Client: The target is a GST N-terminal domain-containing protein from Gammaproteobacteria: MLKEIISMFSEKFSKNDDNSETFIKDHYLYHYSSCPFCFRVSIGMKKLGINMEKRNIHEGTEYYNELKNGGGNTMVPCLRIDNNGESKWLYESADIMRYLENNFASND

The starting nanobody, numbered sequentially, is: QVQLVESGGGLVRTGGSLRLSCAASGSINGNYTTKWYRQAPGLQREWIATINIFDFTFYASSVEGRFTGSRENEETVYLYLNNLEPEDTAVYYCEVRLFETNARYWGQGTQVTVSS

Here is the predicted structure of the unmutated complex.
């Protein structure tokens, strides 16, 4: 069953969960497979009921170059947040999680 | 301790505009996210806008393109309501969520009434 969302969240989906995850537009998580801190962010997103586009910096060179040139360093995880032609690049898994909780944690 | 006061509501005709204010007092330094909600009679409270710690803004589809949020200063966030319609009639609330602690504070609301 699909649930419709009227909020800033764009889409619900879940692979193996009973809940509906909300897809967050204009947010991009830069990562690679086996990155422990990236996994911590993924767990945190699941707890919040959200998901977003992930950009694996080991798949080709496009995402690596985006991170390097846009963010200014190649450390992951890194969260890119786009708004009106402006981007913020947030490093460090703890700061990423604090941002996500601040912005997307359920109210009430 | 943070205290919030919403203001700027009122009665306006269809197509009119209002500016809502969310003013925070107490020990506050601008490092917080403001979310706007509204609640029409008999309905559940609805999220409508977010102004985050980077001053990036996000909107519910029902208001996108008509409502604009902005931070005025460390204590005050505005929500501009344009092209108002009767279905925008509601009590409007702001919530402040501090970045460092995730502590949440709510105002008591301001009434917006849109007449035909």
């Amino acid at each position: 069953m699909l649930k419709e969302i009227i909020s800033m969240f764009s889409e619900k989906f879940s692979k193996n969960d009973d809940n509906s995850e909300t897809f967050i537009k204009d947010h991009y998580l830069y990562h690679y497979s086996s990155c422990p801190f990236c996994f911590r962010v993924s767990i945190g997103m699941k707890k919040l009921g959200i998901n977003m586009e992930k950009r694996n910096i080991h798949e080709g060179t496009e995402y690596y170059n985006e991170l390097k040139n846009g963010g200014g360093n190649t450390m992951v995880p890194c969260l890119r947040i786009d708004n009106n032609g402006e981007s913020k690049w947030l490093y460090e898994s703890a700061d990423i999680m604090r941002y996500l909780e601040n912005n997307f944690a359920s109210n009430d | 301790q943070v205290q919030l006061v919403e203001s700027g509501g009122g009665l306006v005709r269809t197509g009119g505009s209002l500016r809502l204010s969310c003013a925070a007092s107490g020990s506050i330094n601008g490092n917080y996210t403001t979310k706007w909600y509204r609640q029409a009679p008999g309905l559940q409270r609805e999220w409508i806008a977010t102004i985050n710690i980077f001053d990036f803004t996000f909107y519910a589809s029902s208001v996108e393109g008509r409502f604009t949020g902005s931070r005025e200063n460390e204590e005050t966030v505005y929500l501009y309501l344009n092209n108002l319609e009767p279905e925008d009639t509601a009590v409007y609330y702001c919530e402040v969520r501090l970045f460092e602690t995730n502590a949440r504070y709510w105002g008591q609301g301001t009434q917006v009434t849109v007449s035909s």

Consultant: All the structures and binding outcomes here are computed predictions rather than measurements.

Client: The binder's CDR2 Asn52 hydrogen-bonds to target Tyr99. Is predicted binding worse or better with arginine in its place?

Consultant: Far worse. No reliable pose emerges, perhaps because arginine is too long for this spot. The starting design remains the baseline.

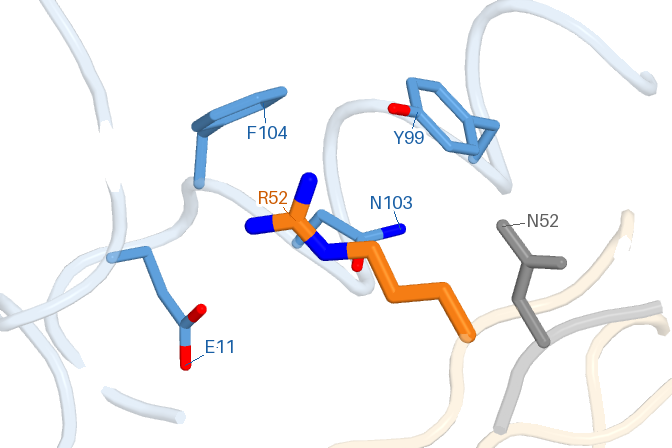
Arginine in place of Asn52 near target Tyr99, Asn103 and Phe104, with the old side chain gray, the new orange and target residues blue. Throughout, dashed lines are the polar contacts of just the one model drawn; the text follows the consensus of the predictions, so the two can differ.

Client: In CDR2, Thr50 grazes target Asn103, while Asn52 bonds to target Tyr99. Predict the consequence of asparagine in place of Thr50 and alanine in place of Asn52.

Consultant: Probably weaker engagement, with the pose uncertain. Alanine cannot keep that hydrogen bond, though either substitution could be responsible.

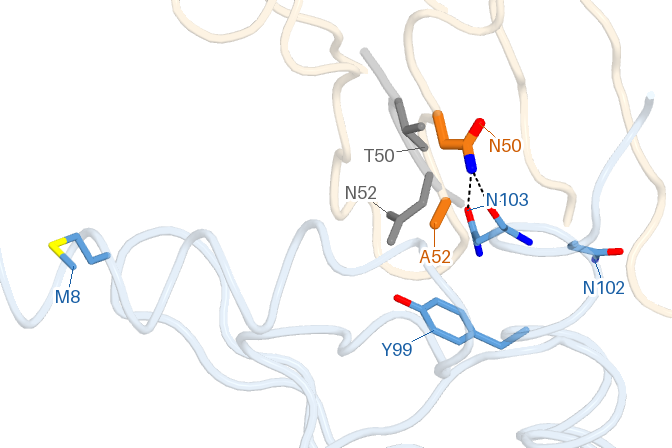
Asparagine in place of Thr50 and alanine in place of Asn52, near target Tyr99 and Asn103.

Client: CDR2's Phe56 lies against target Ile81, Asn83, Glu86 and Lys88; CDR3's Glu95 skims target Asn107. Good or bad for binding: lysine in place of Phe56 and tyrosine in place of Glu95?

Consultant: Bad, the predictions say. The mutant has no dependable pose, so its contacts cannot explain why.

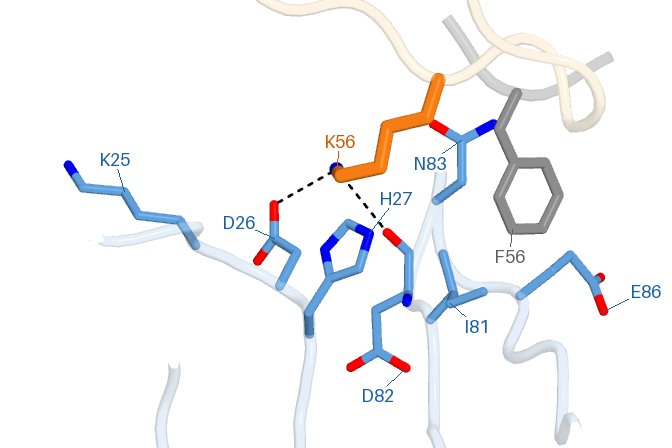
Lysine in place of Phe56, near target Ile81, Asn83 and Glu86.

Client: Binder Asn52 hydrogen-bonds to target Tyr99, and CDR3's Asn102 to target Glu101 and Asn102. Could you check whether aspartate in place of both binder asparagines makes a stronger partner?

Consultant: Yes, a stronger predicted partner, and the new baseline. Asp52 rests on target Tyr99 and hydrogen-bonds to both it and Asn103. Asp102 forms a salt bridge with target Arg98, although the like-charged Glu101 is close. Either substitution could outweigh the hydrogen bonds lost elsewhere.

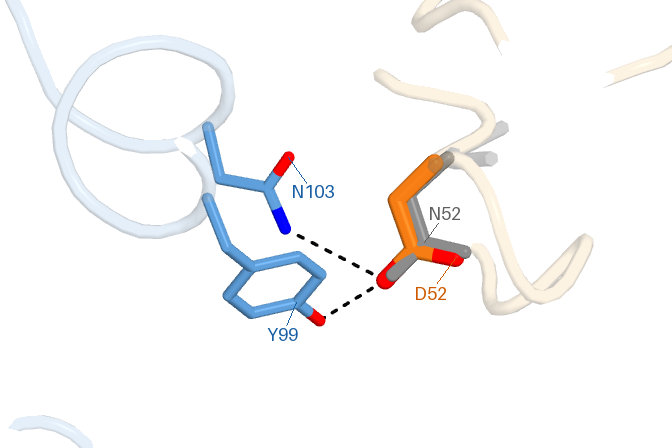
Aspartate in place of Asn52, with target Tyr99 and Asn103.

Client: In CDR2, Phe56 covers the patch around target Ile81 and Asn83, and Phe58 touches target His27. Is binding worse or better with leucine in place of Phe56 and methionine in place of Phe58?

Consultant: Better, as modelled, so both join the baseline. The binder shifts: Leu56 keeps only target Asn83, while Met58 reaches the target's helical Asn103 and Phe104. Flexible methionine may fit that helix well, but its contribution isn't isolated.

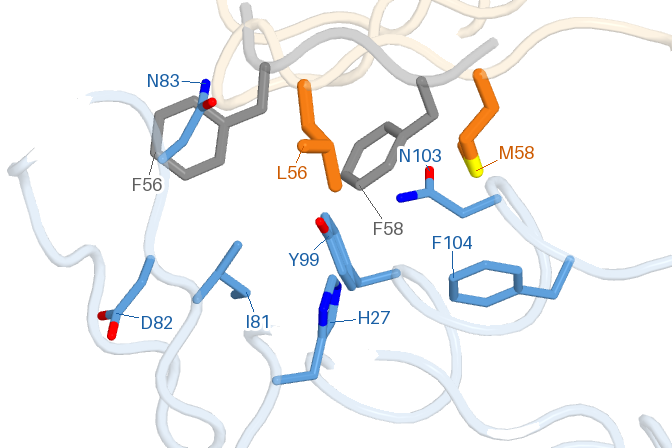
Leucine in place of Phe56 and methionine in place of Phe58, with target His27, Asn83, Asn103 and Phe104.

Client: CDR1's Lys35 hydrogen-bonds to the target's Asn102 backbone and Asn107. What do you predict for leucine in its place?

Consultant: Probably much weaker engagement, without a convincing pose. Leucine's side chain cannot donate hydrogen bonds, which likely removes an anchor.

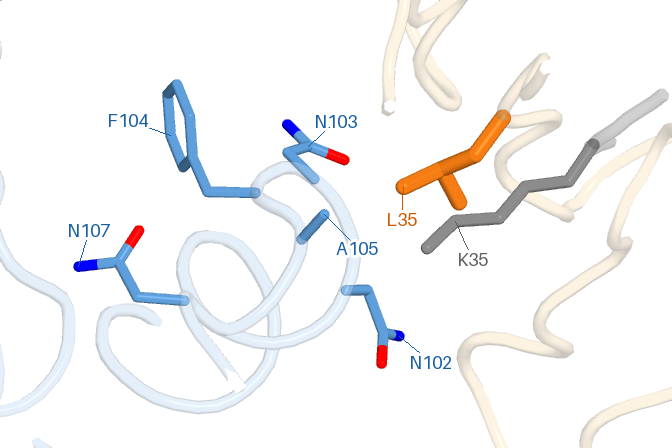
Leucine in place of Lys35, near target Asn102 and Asn107.

Client: Binder Asp52 bonds to target Tyr99 and Asn103, and Met58 leans on target Asn103 and Phe104. Good or bad: glycine in place of Asp52 and leucine in place of Met58?

Consultant: Very bad for predicted binding, and the placement is unresolved. Losing aspartate's hydrogen bonds is a plausible cause, though branched leucine may also fit poorly.

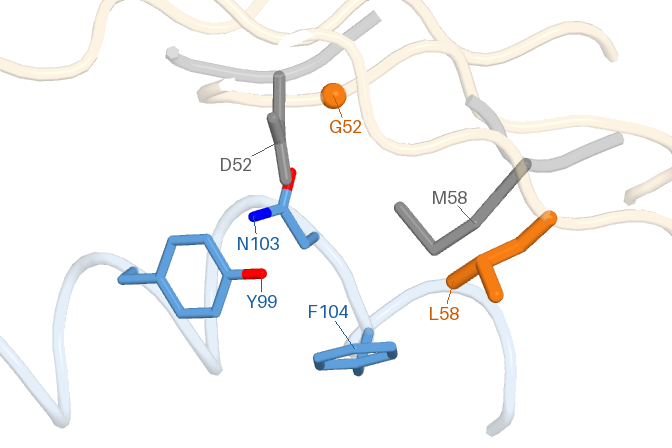
Glycine in place of Asp52 and leucine in place of Met58, near target Tyr99, Asn103 and Phe104.

Client: CDR1's Thr33 only brushes target Asn102 and Asn103, as CDR2's Asp55 does target Asn83. Would leucine in place of Thr33 and threonine in place of Asp55 make a stronger partner?

Consultant: No, a far weaker one is expected, with no trustworthy pose. Such light original contacts don't explain the drop.

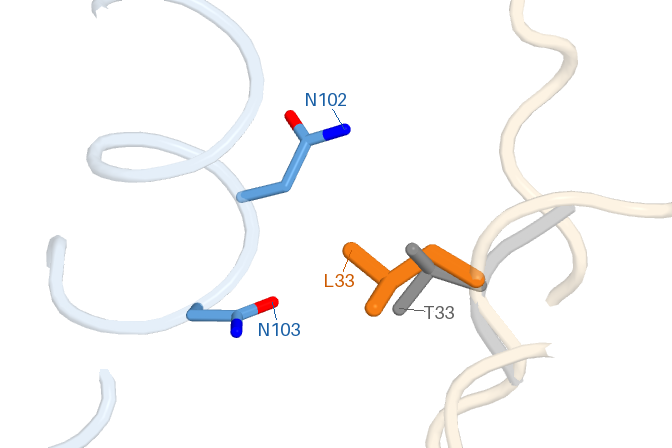
Leucine in place of Thr33, overlaid on the baseline pose near target Asn102 and Asn103.

Client: Binder Asp52 holds target Tyr99 and Asn103; CDR3's Phe99 sits against target Asp95, Arg98 and Tyr99. Is binding worse or better with leucine in place of Asp52 and aspartate in place of Phe99?

Consultant: Far worse in the predictions, which settle on no pose. The mutant gives up both hydrogen bonding and aromatic packing, and either loss might suffice.

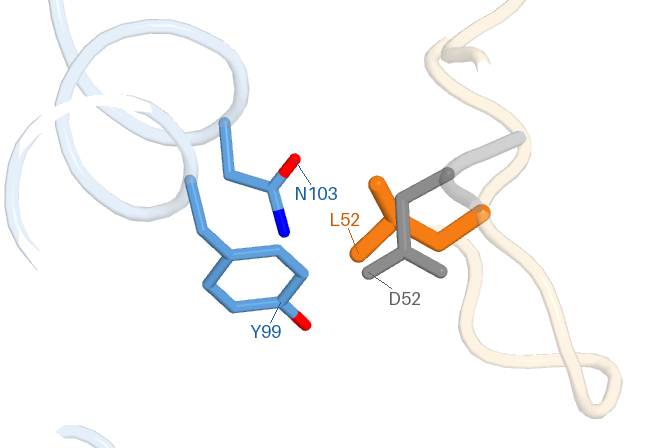
Leucine in place of Asp52, overlaid on the baseline pose near target Tyr99 and Asn103.

Client: Binder Asp55 skims target Asn83, and binder Asp102 now just grazes target Asn102. Predict the effect of leucine in place of Asp55 and serine in place of Asp102.

Consultant: Probably weaker engagement. Leu55's backbone bonds to target Asn83 and Ser102 brushes target Arg98, while hydrogen bonds elsewhere rearrange. Removing the negative charges may matter, but the contacts give no clear cause.

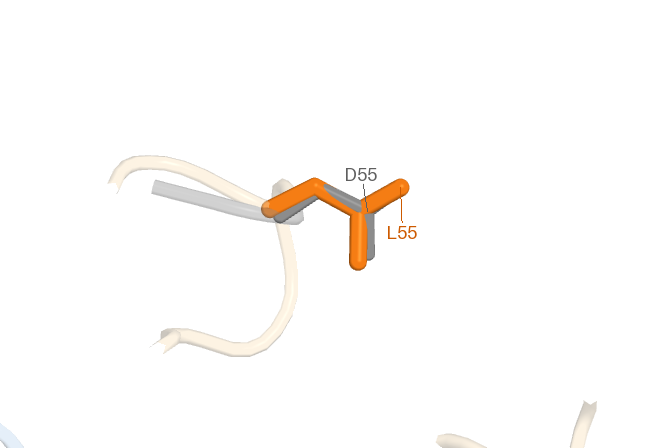
Leucine in place of Asp55, with no target residue near enough to draw.

Client: CDR3's Arg97 presses against target Asn102 and hydrogen-bonds to it. Good or bad: asparagine in its place?

Consultant: Very bad, as computed. The binder adopts a different pose, with Asn97 against target Ser33 and Ser34, bonding to the latter's backbone. The shorter, neutral side chain may fail to support the earlier arrangement.

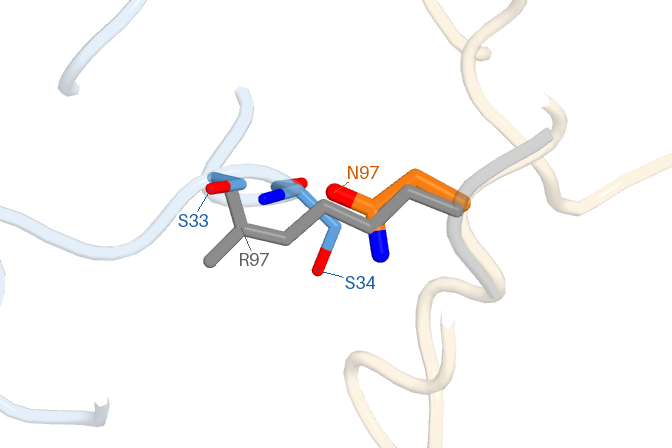
Asparagine in place of Arg97 near target Ser33 and Ser34, with the old binder overlaid on the new pose.

Client: Binder Leu56 touches target Asn83, and Phe99 meets target Asp95, Arg98 and Tyr99. Could you check whether alanine in place of Leu56 and histidine in place of Phe99 beat the baseline?

Consultant: No, they make a weaker predicted partner. In a shifted pose, Ala56 still touches target Asn83. His99 keeps target Arg98 and Tyr99, adding a backbone hydrogen bond to Arg98, but misses Asp95. Both smaller side chains may pack less fully.

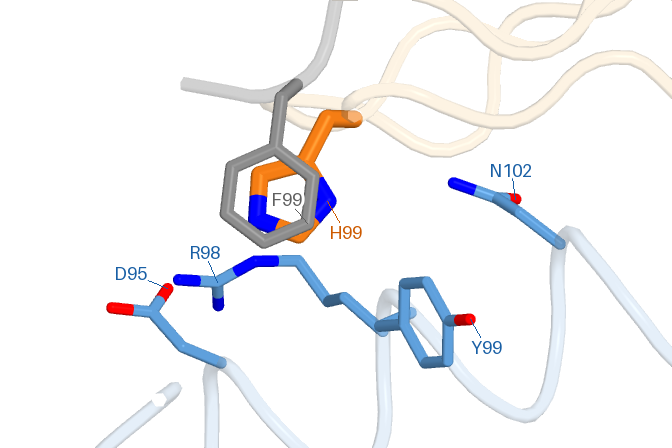
Histidine in place of Phe99, with target Asp95, Arg98 and Tyr99.

Client: CDR2's Asp55 hardly reaches target Asn83. Is binding worse or better with glycine in its place?

Consultant: Better, by prediction, and this becomes the baseline. Gly55 remains marginal to the interface, and binder Arg97 loses its contact with target Asn102, so contacts don't explain the gain. Glycine may let the loop turn more easily.

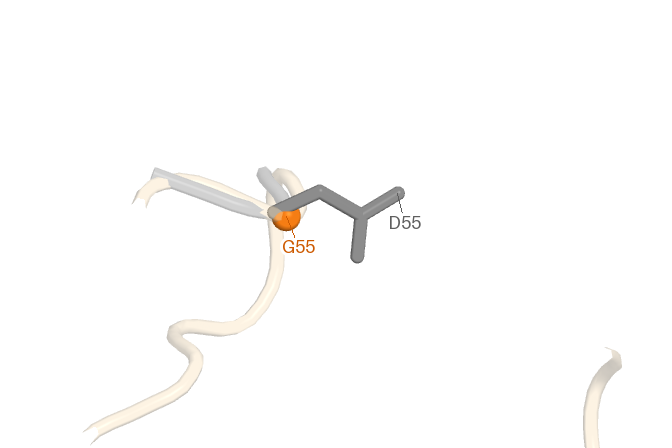
Glycine in place of Asp55, with no target residue close enough to show.

Client: CDR3's Arg104 lightly touches target Asn102. What do you predict for phenylalanine in its place?

Consultant: Probably weaker engagement. The pose shifts, and Phe104 finds no lasting contact. A charged side chain may suit this edge better than an oily ring.

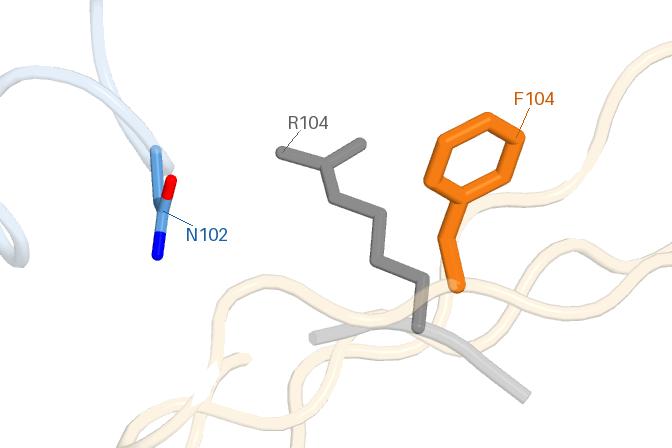
Phenylalanine in place of Arg104, near target Asn102.

Client: In CDR2, Ile53 rests on target Tyr99, and Phe54 on target Ile81, Lys88 and Tyr99. Good or bad: methionine in place of Ile53 and tyrosine in place of Phe54?

Consultant: Bad for modelled binding. Those contacts all persist, and Tyr54's backbone even bonds to target Asn83, so the cause is unclear.

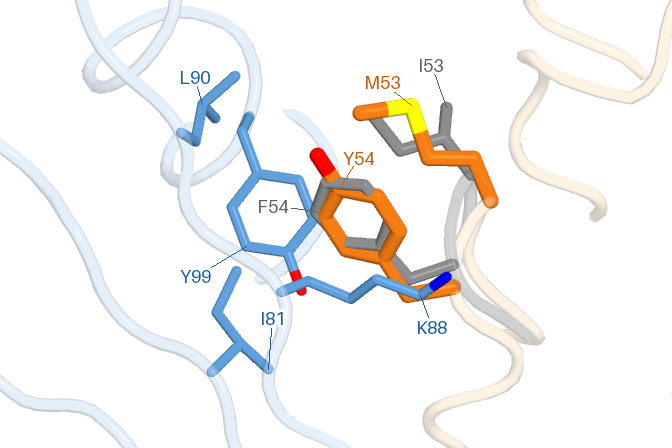
Methionine in place of Ile53 and tyrosine in place of Phe54, with target Ile81, Lys88 and Tyr99.

Client: In CDR1, Thr33 brushes target Asn102, and Lys35 bonds to that residue's backbone. Would asparagine in place of Thr33 and glutamine in place of Lys35 give a stronger partner?

Consultant: No, a much weaker one is predicted, with no credible pose. Glutamine can donate hydrogen bonds, so lysine's charge or reach may matter, although the substitution at 33 could also be responsible.

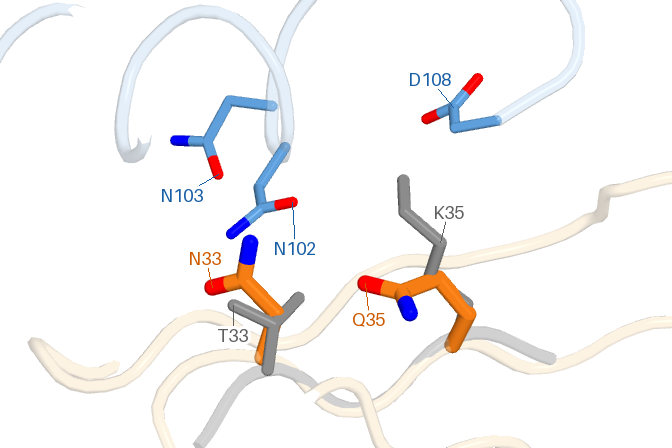
Asparagine in place of Thr33 and glutamine in place of Lys35, overlaid on the baseline pose near target Asn102, Asn103 and Asp108.

Client: CDR3's Phe99 lies across target Asp95, Arg98 and Tyr99. Is binding worse or better with tryptophan in its place?

Consultant: Worse, as modelled. Trp99 keeps those partners and adds a backbone hydrogen bond to target Arg98. The contacts show no loss, but the larger ring may fit less comfortably.

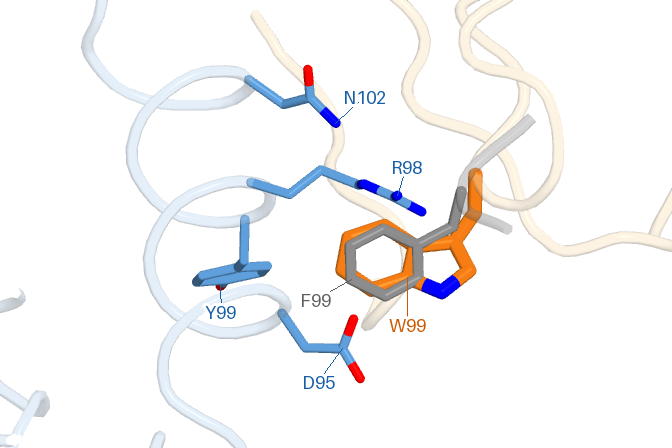
Tryptophan in place of Phe99, with target Asp95, Arg98 and Tyr99.

Client: Which design comes out best overall?

Consultant: The one carrying Asp52, Gly55, Leu56, Met58 and Asp102. Its interface is confidently modelled, and its predicted binding is far better than the starting design's: QVQLVESGGGLVRTGGSLRLSCAASGSINGNYTTKWYRQAPGLQREWIATIDIFGLTMYASSVEGRFTGSRENEETVYLYLNNLEPEDTAVYYCEVRLFETDARYWGQGTQVTVSS

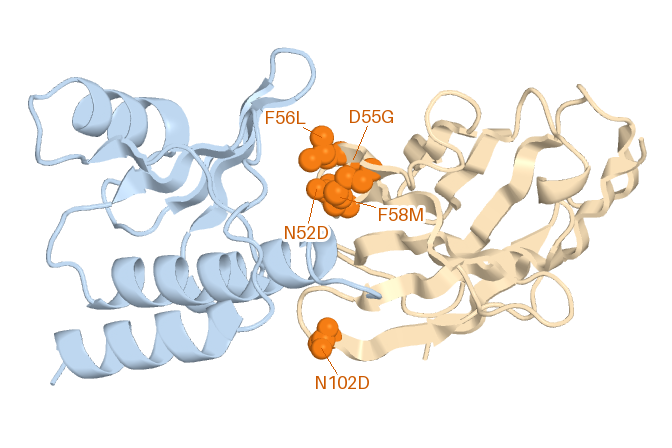
The whole final complex, with the target pale blue, the binder pale orange and side chains that differ from the start as orange spheres.

Client: What does this target want from a binder?

Consultant: The predictions favor hydrophobic packing around target Tyr99, secured by hydrogen bonds along its helix. Binder Ile53, Phe54 and Phe99 surround that tyrosine, with Phe54 also reaching the target's strand residues Ile81 and Lys88. Leu56 and Met58 are favored as a pair over phenylalanines, meeting target Asn83, Asn103 and Phe104. For polar anchors, they favor a short hydrogen-bond acceptor, aspartate, at binder position 52, and lysine at 35 to reach the target backbone.

On the binder's periphery, they favor Gly55 and keeping Arg97 and Arg104; Asp102's own contribution remains uncertain. They argue against arginine at 52, leucine at 35 and tryptophan at 99. Less certainly, since the evidence comes from paired substitutions, they also discourage removing the polar group at 52 or putting a polar side chain at 99.